Side-chain requirements for a minibinder against a Bet v I/major latex protein domain

A surface that mixes hydrophobic side chains with exposed backbone poses a double problem for a binder. Nonpolar groups must be covered closely, while any polar group that loses its water needs a new hydrogen-bonding partner. The site considered here, on a Bet v I/major latex protein domain-containing protein from Saliceae, is of this kind, and its designed partner is a 64-residue minibinder with three helices.

Target sequence: MDCLQENFFETPVHLFSGFAPRSRKVVETPIQCSTTAFYKFFKKQANFLPNVCGSVVQTIGLVDSNKSWVNTVGSRKVIEILSAESCRDTAEKFKYIVEAIDDRSRKITYKLLEGSLLQLYDNFTVTLQVTSASTAKWTIEYQKKKPTSEDPDFYLKLFPTINATVDIYLRSNDD

Starting binder sequence: VSNRDKAELAIVNVYFLAEEKIKMTEKKKEIMKKIWKLIEKYEKGKATDEDMKELADLQKELFQ

The helical part of the target site includes N51, V52 and a face made of F154, K157, L158, T161, A164, T165, I168, Y169 and S172. Two target loop segments, C53 to V56 and L82 to R88, complete it. Each step below makes one swap in the best design so far and is judged against that design. Every structure and every effect on binding comes from computation, and none has been measured.

Step 1. Introduced into the binder's first helix, N to D at position 13 gives a predicted affinity that is severely compromised. N13 hydrogen-bonds to the backbone of target V52, G54 and S55, bonds to the S55 side chain, and rests against C53 and S55. With aspartate, no reliable bound arrangement emerges. The two side chains are nearly identical in shape, so the likely cause is the replacement of a hydrogen-bond donor by a negative charge close to the target backbone. N13 stays.

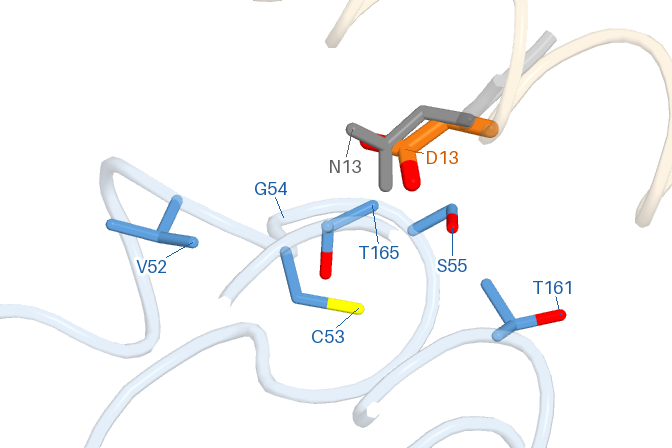
N to D at binder position 13, with the old side chain in gray, the new one in orange, and target V52 to S55, T161 and T165 in blue. Each close-up shows one of several predicted models, with close polar atoms joined by dashes; the text counts only contacts that most of the models share.

Step 2. The variant with N to T at position 13 is predicted to bind the target far worse. The complex cannot be modelled with confidence, so there are no new contacts to compare. Threonine is neutral and can donate a hydrogen bond, but its short, branched side chain probably cannot span the target backbone groups that the amide reaches. The starting design is kept.

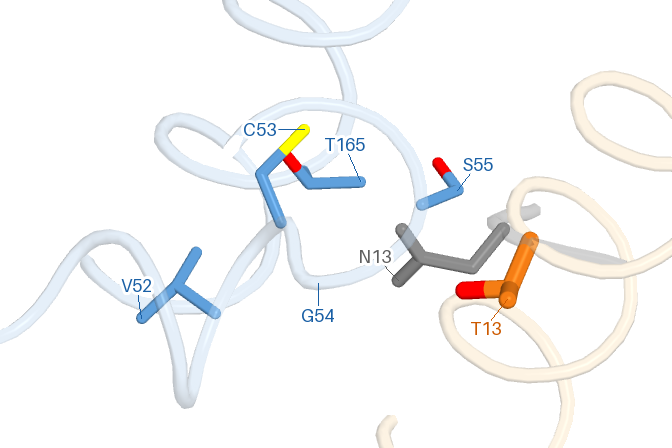
N to T at binder position 13, laid onto the earlier design's pose beside target V52 to S55 and T165.

Step 3. The binder is altered by K to Q at position 23, in the loop after its first helix. Its modelled grip on the target stays about as it was. K23 makes a backbone-to-backbone hydrogen bond with target S86, whereas Q23 makes one with the neighbouring C87 and also lies against that residue. A main-chain bond needs no particular side chain, which may explain the tolerance. The swap is not carried forward.

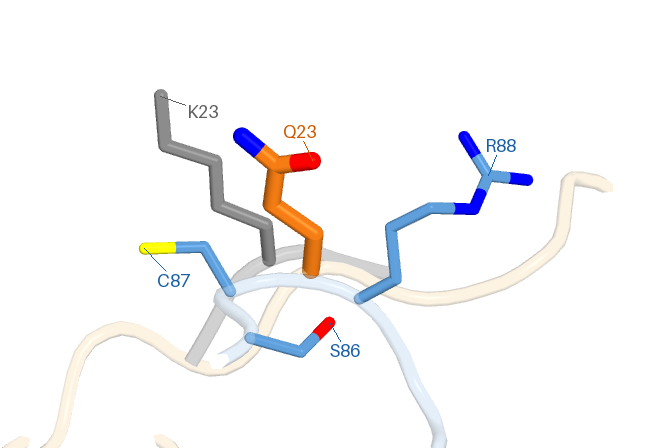
K to Q at binder position 23, with target S86, C87 and R88.

Step 4. Swapping N to K at position 13 gives a computed affinity that is greatly reduced. In place of the asparagine's bonds to target V52, G54 and S55, there is no dependable placement of the binder at all. Lysine can donate hydrogen bonds, but it is presumably too long for this space, and its charge would be costly to bury. N13 is again retained.

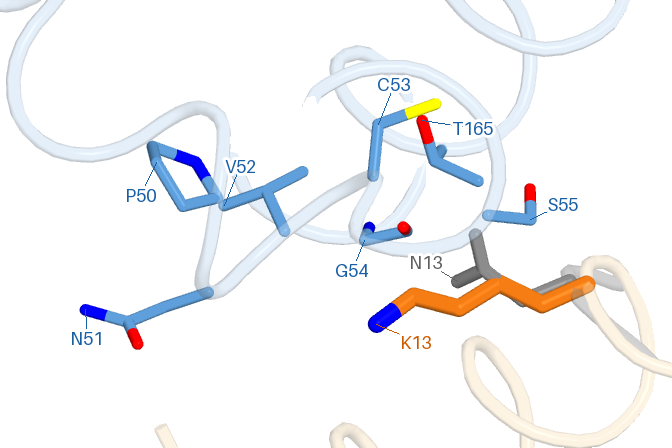
N to K at binder position 13, superimposed on the earlier design's pose, with target P50 to S55 and T165.

Step 5. The variant with D to T at position 5 is expected to bind the target far better. In the first helix, D5 only grazes target I168 and S172, while T5 settles against S172. Threonine offers a methyl and a hydroxyl group, a plausible match for a serine at the edge of a nonpolar patch. The change in contact is modest for so large a gain, so removing the charge may also contribute. This variant becomes the best design so far.

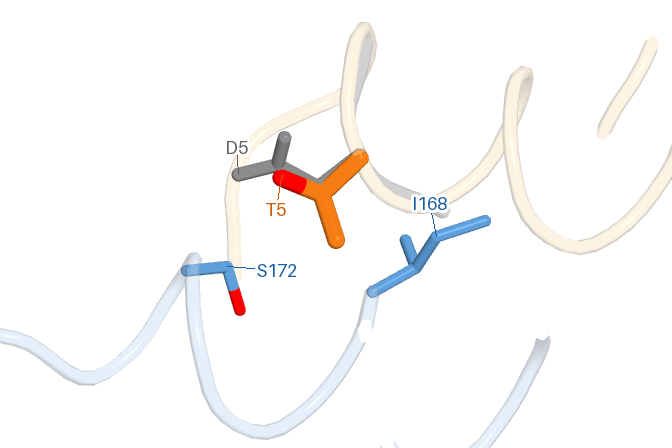
D to T at binder position 5, with target I168 and S172.

Step 6. The binder, now carrying T5, is altered by L to A at position 9. Its predicted grip is thereby loosened sharply. L9 projects from the first helix onto target T165 and I168, both of which alanine scarcely reaches. The lone methyl group probably leaves a gap where leucine covers the nonpolar surface of the target helix. L9 is kept.

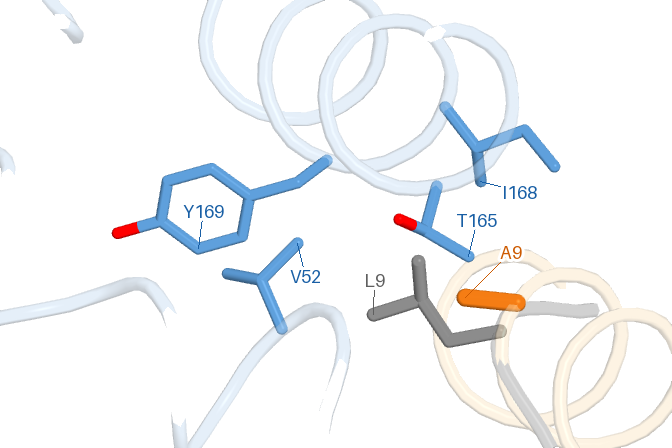
L to A at binder position 9, with target V52, T165, I168 and Y169.

Step 7. Introduced into the first helix, E to R at position 8 gives a predicted affinity that is badly compromised. E8 has only marginal contact with target I168, yet the arginine variant yields no trustworthy model of the complex. The contacts do not explain this. Charge reversal might disturb the binder's own helix or its broader electrostatic match to the target. E8 remains.

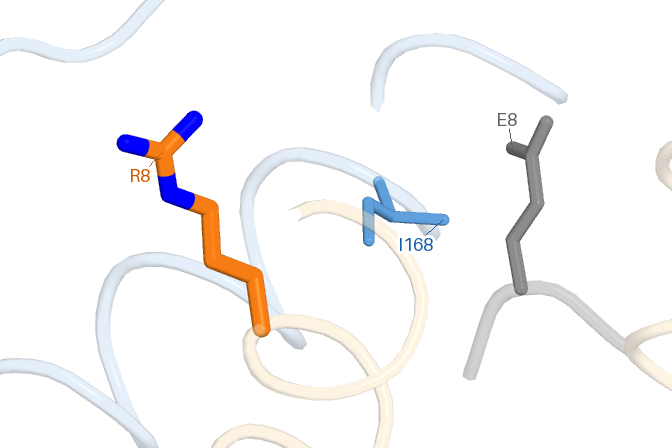
E to R at binder position 8, laid onto the earlier design's pose near target I168.

Step 8. The variant with L to H at position 9 binds the target far worse, according to the prediction. Leucine sits against target T165 and I168, but with histidine the binding mode becomes uncertain. Read alongside the alanine result, this suggests that bulk alone is insufficient, since a flat, polar ring is a poor substitute for a branched hydrocarbon. The swap is set aside.

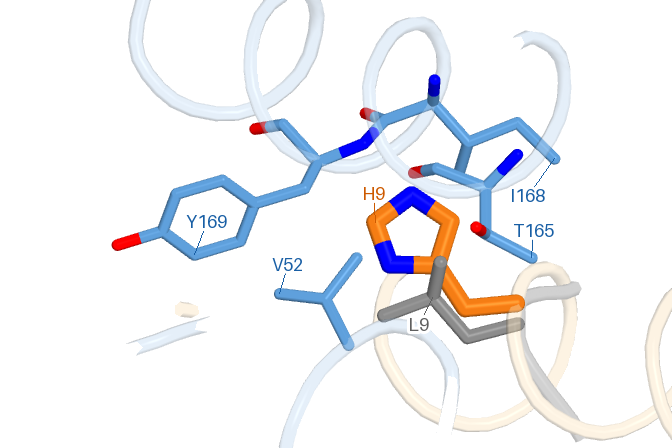
L to H at binder position 9, overlaid on the earlier design's pose, with target V52, T165, I168 and Y169.

Step 9. The binder is altered by E to Y at position 8, and its computed hold on the target weakens. Tyrosine, like glutamate, merely brushes target I168, so the ring gains no real packing and the contacts again offer no explanation. Both replacements at this position remove a negative charge, and the one that reverses it fares worse, which is consistent with an electrostatic role. E8 is retained.

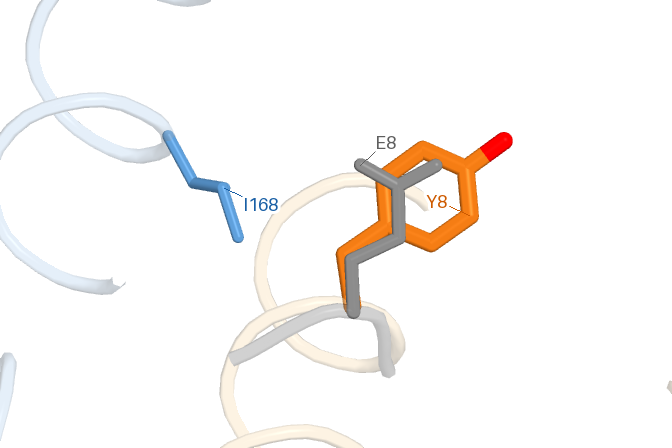
E to Y at binder position 8, with target I168.

Step 10. Placed in the loop after the first helix, I to L at position 22 gives a lower predicted affinity. In the best design so far, I22 has no persistent contact with the target, whereas L22 leans on target L82. An added contact thus accompanies a poorer result and cannot account for it. One possibility is that isoleucine, which branches closer to the backbone, better supports the shape of the loop. I22 stays.

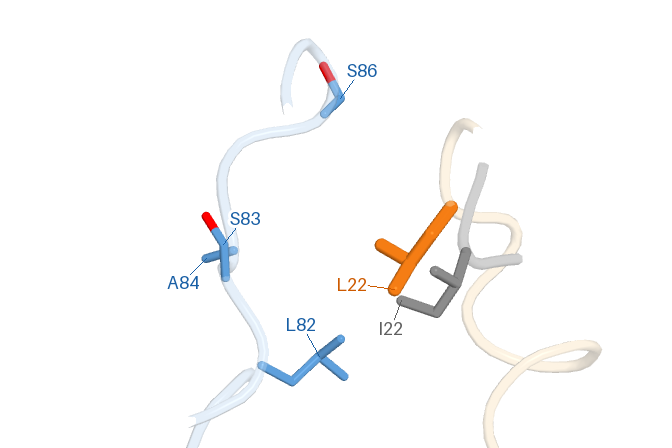
I to L at binder position 22, with target L82, S83, A84 and S86.

Step 11. The variant with E to M at position 20 is predicted to bind the target better. Near the end of the first helix, E20 lies against target K157 and forms a salt bridge with it. Methionine gives up the bridge, keeps the packing and also reaches target F154. An exposed ion pair is often worth little in water, so covering the aromatic ring and the lysine's hydrocarbon stem appears to be the better trade. M20 joins T5 in the best design so far.

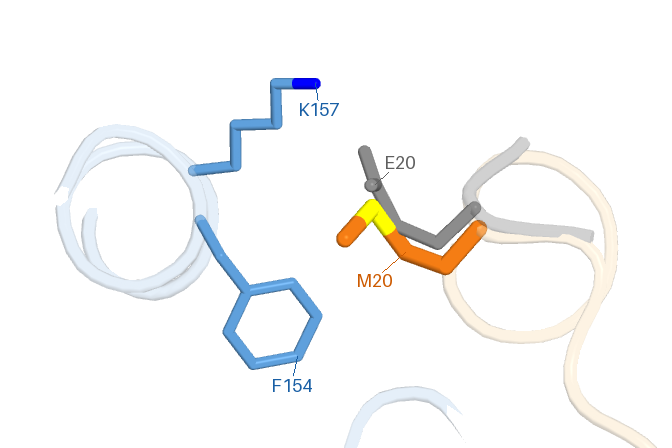
E to M at binder position 20, with target F154 and K157.

Step 12. The binder is altered by M to F at position 20. Its modelled grip is thereby greatly loosened. F20 keeps the contacts with target F154 and K157 and adds L82, while binder F16 gains contact with target S55. Nothing in these contacts accounts for the loss. The rigid ring may fit only with some strain, where flexible methionine can adapt to the surface. M20 is kept.

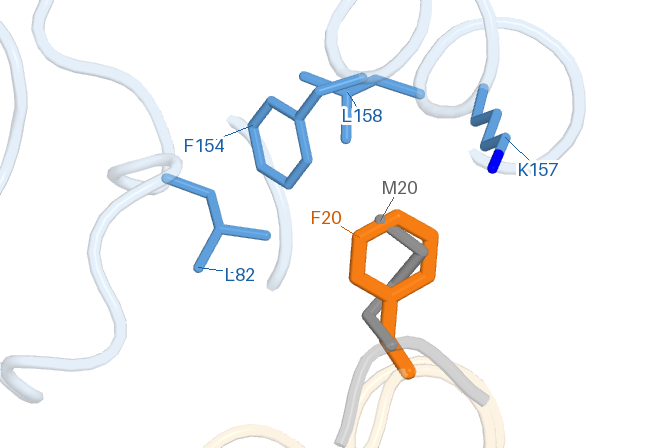
M to F at binder position 20, with target L82, F154, K157 and L158.

Step 13. Introduced at the binder's amino terminus, V to M at position 1 gives a predicted affinity that is essentially conserved. Both side chains rest on target Y169. A chain end is usually mobile, and either nonpolar residue seems able to cover the tyrosine, with no benefit from extra length. V1 remains in place.

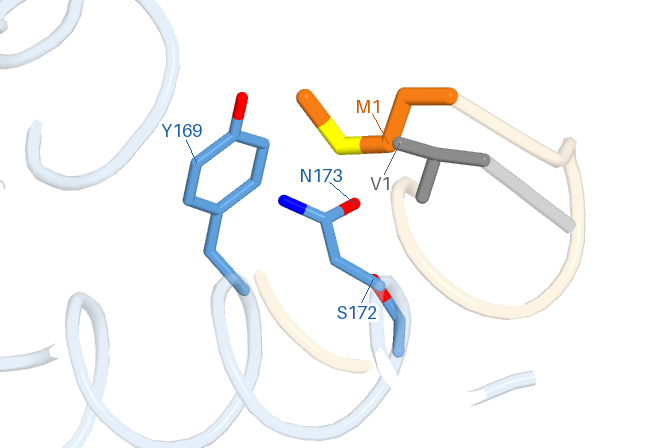
V to M at binder position 1, with target Y169, S172 and N173.

Step 14. The variant with N to L at position 13 is computed to bind the target far worse. Leucine fits against target C53, S55 and T165, but the asparagine's hydrogen bonds all disappear, and binder F63 loses contact with target G54. A nonpolar side chain probably shields the loop's polar groups from water without offering them a partner. N13 is retained.

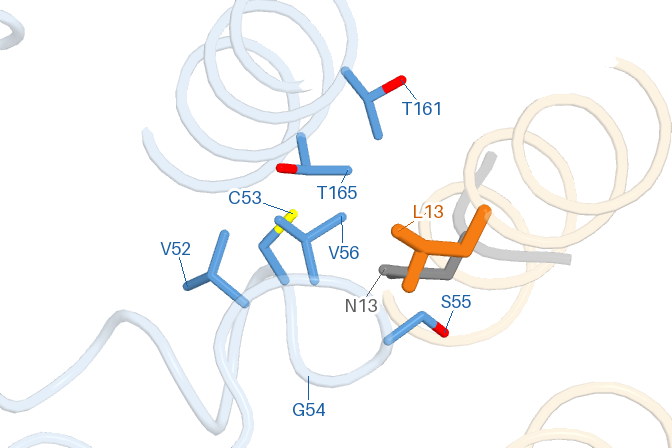
N to L at binder position 13, with target V52 to V56, T161 and T165.

Step 15. The binder is altered by F to D at position 63, in its third helix, and its predicted grip slackens. F63 covers target G54 and S55, whereas D63 instead forms a salt bridge with target R88. Elsewhere, binder K28 gains contact with target D89, and binder N13 loses its bond to the backbone of target G54. The new ion pair apparently does not repay uncovering the loop and disturbing the asparagine's network. The swap is not adopted.

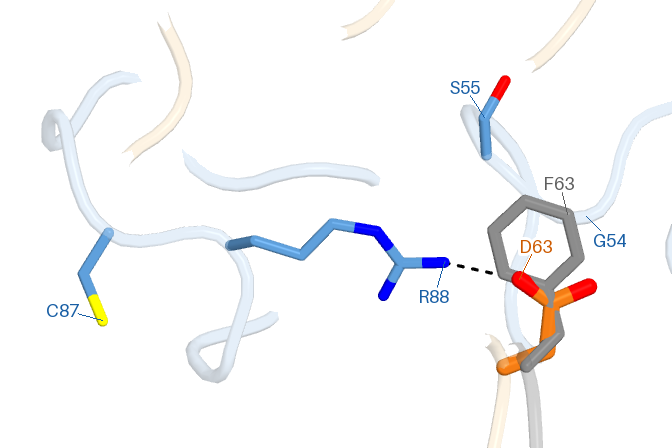
F to D at binder position 63, with target G54, S55, C87 and R88.

Step 16. Swapping L to N at position 9 gives a modelled affinity that is compromised. Asparagine still meets target T165 and I168, so the difference probably lies in placing a polar amide on a largely nonpolar patch. Its roughly leucine-like outline may be why it costs less than alanine or histidine. L9 stays.

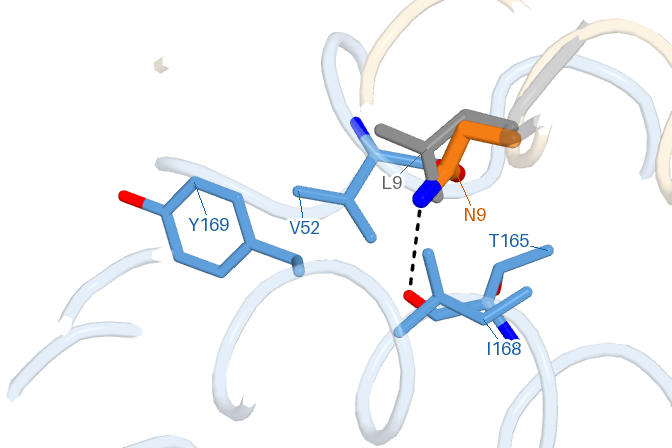
L to N at binder position 9, with target V52, T165, I168 and Y169.

Step 17. The variant with F to M at position 63 is expected to bind the target better. Methionine preserves the packing against target G54 and S55, and its backbone now makes a hydrogen bond to target R88. The more flexible side chain may let the end of the helix approach the arginine while still covering the loop, which aspartate fails to do. M63 is carried forward with T5 and M20.

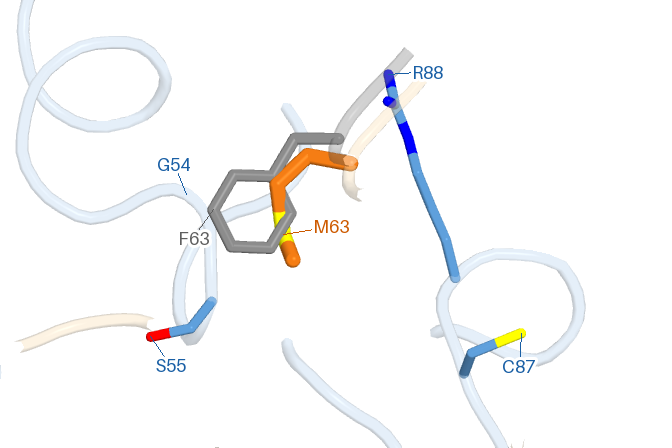
F to M at binder position 63, with target G54, S55, C87 and R88.

Step 18. The binder is altered by T to Y at position 5. Its predicted grip on the target is thereby loosened. Both residues contact target S172, and the much larger tyrosine finds no additional partner. The contacts leave the cause open, although the three residues compared here suggest a preference for a side chain that is both small and neutral. T5 is kept.

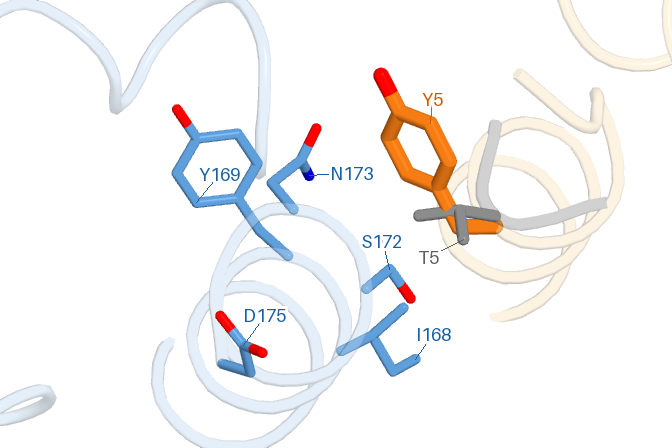
T to Y at binder position 5, with target I168, Y169, S172, N173 and D175.

The best design overall combines D to T at position 5, E to M at position 20 and F to M at position 63. It is predicted to bind far better than the starting design, and its interface is modelled with confidence.

Final binder sequence: VSNRTKAELAIVNVYFLAEMKIKMTEKKKEIMKKIWKLIEKYEKGKATDEDMKELADLQKELMQ

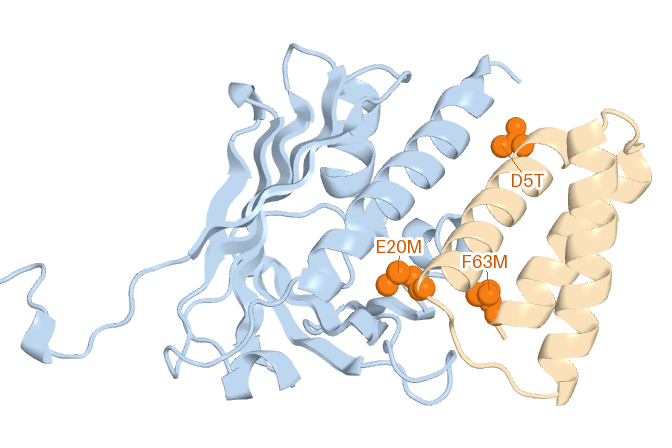
The whole final complex, with the target in pale blue, the binder in pale orange and the side chains that differ from the start as orange spheres.

Against this target, the predictions favor a precise polar anchor set among nonpolar contacts on the binder's first helix. The anchor is N13, whose neutral amide bonds to the target segment from V52 to S55; aspartate, threonine, lysine and leucine all carry a large predicted cost. Binder position 9 favors leucine over smaller or more polar residues for covering target T165 and I168. Binder V12, F16 and L17 extend this face, with F16 touching target S55, V56, L82, L158 and T161, and binder K60 bonds to the backbone of target N51. These four binder positions are never varied, so their preferences remain untested.

Around this core, the predictions favor a small, neutral threonine at position 5 beside target S172, and flexible methionines at position 20, against target F154 and K157, and at position 63, over target G54 and S55. They also favor keeping binder E8, despite its slight contact, and binder I22, which meets target L82, S86 and C87 in the final complex. Positions 1 and 23 each tolerate the one alternative tried. The changes to avoid are aromatic rings at positions 5, 8 and 20, a positive charge at position 8, and acidic residues at positions 5, 13, 20 and 63. At the last two of these, nonpolar packing is predicted to serve better than a salt bridge, even with a basic target residue within reach.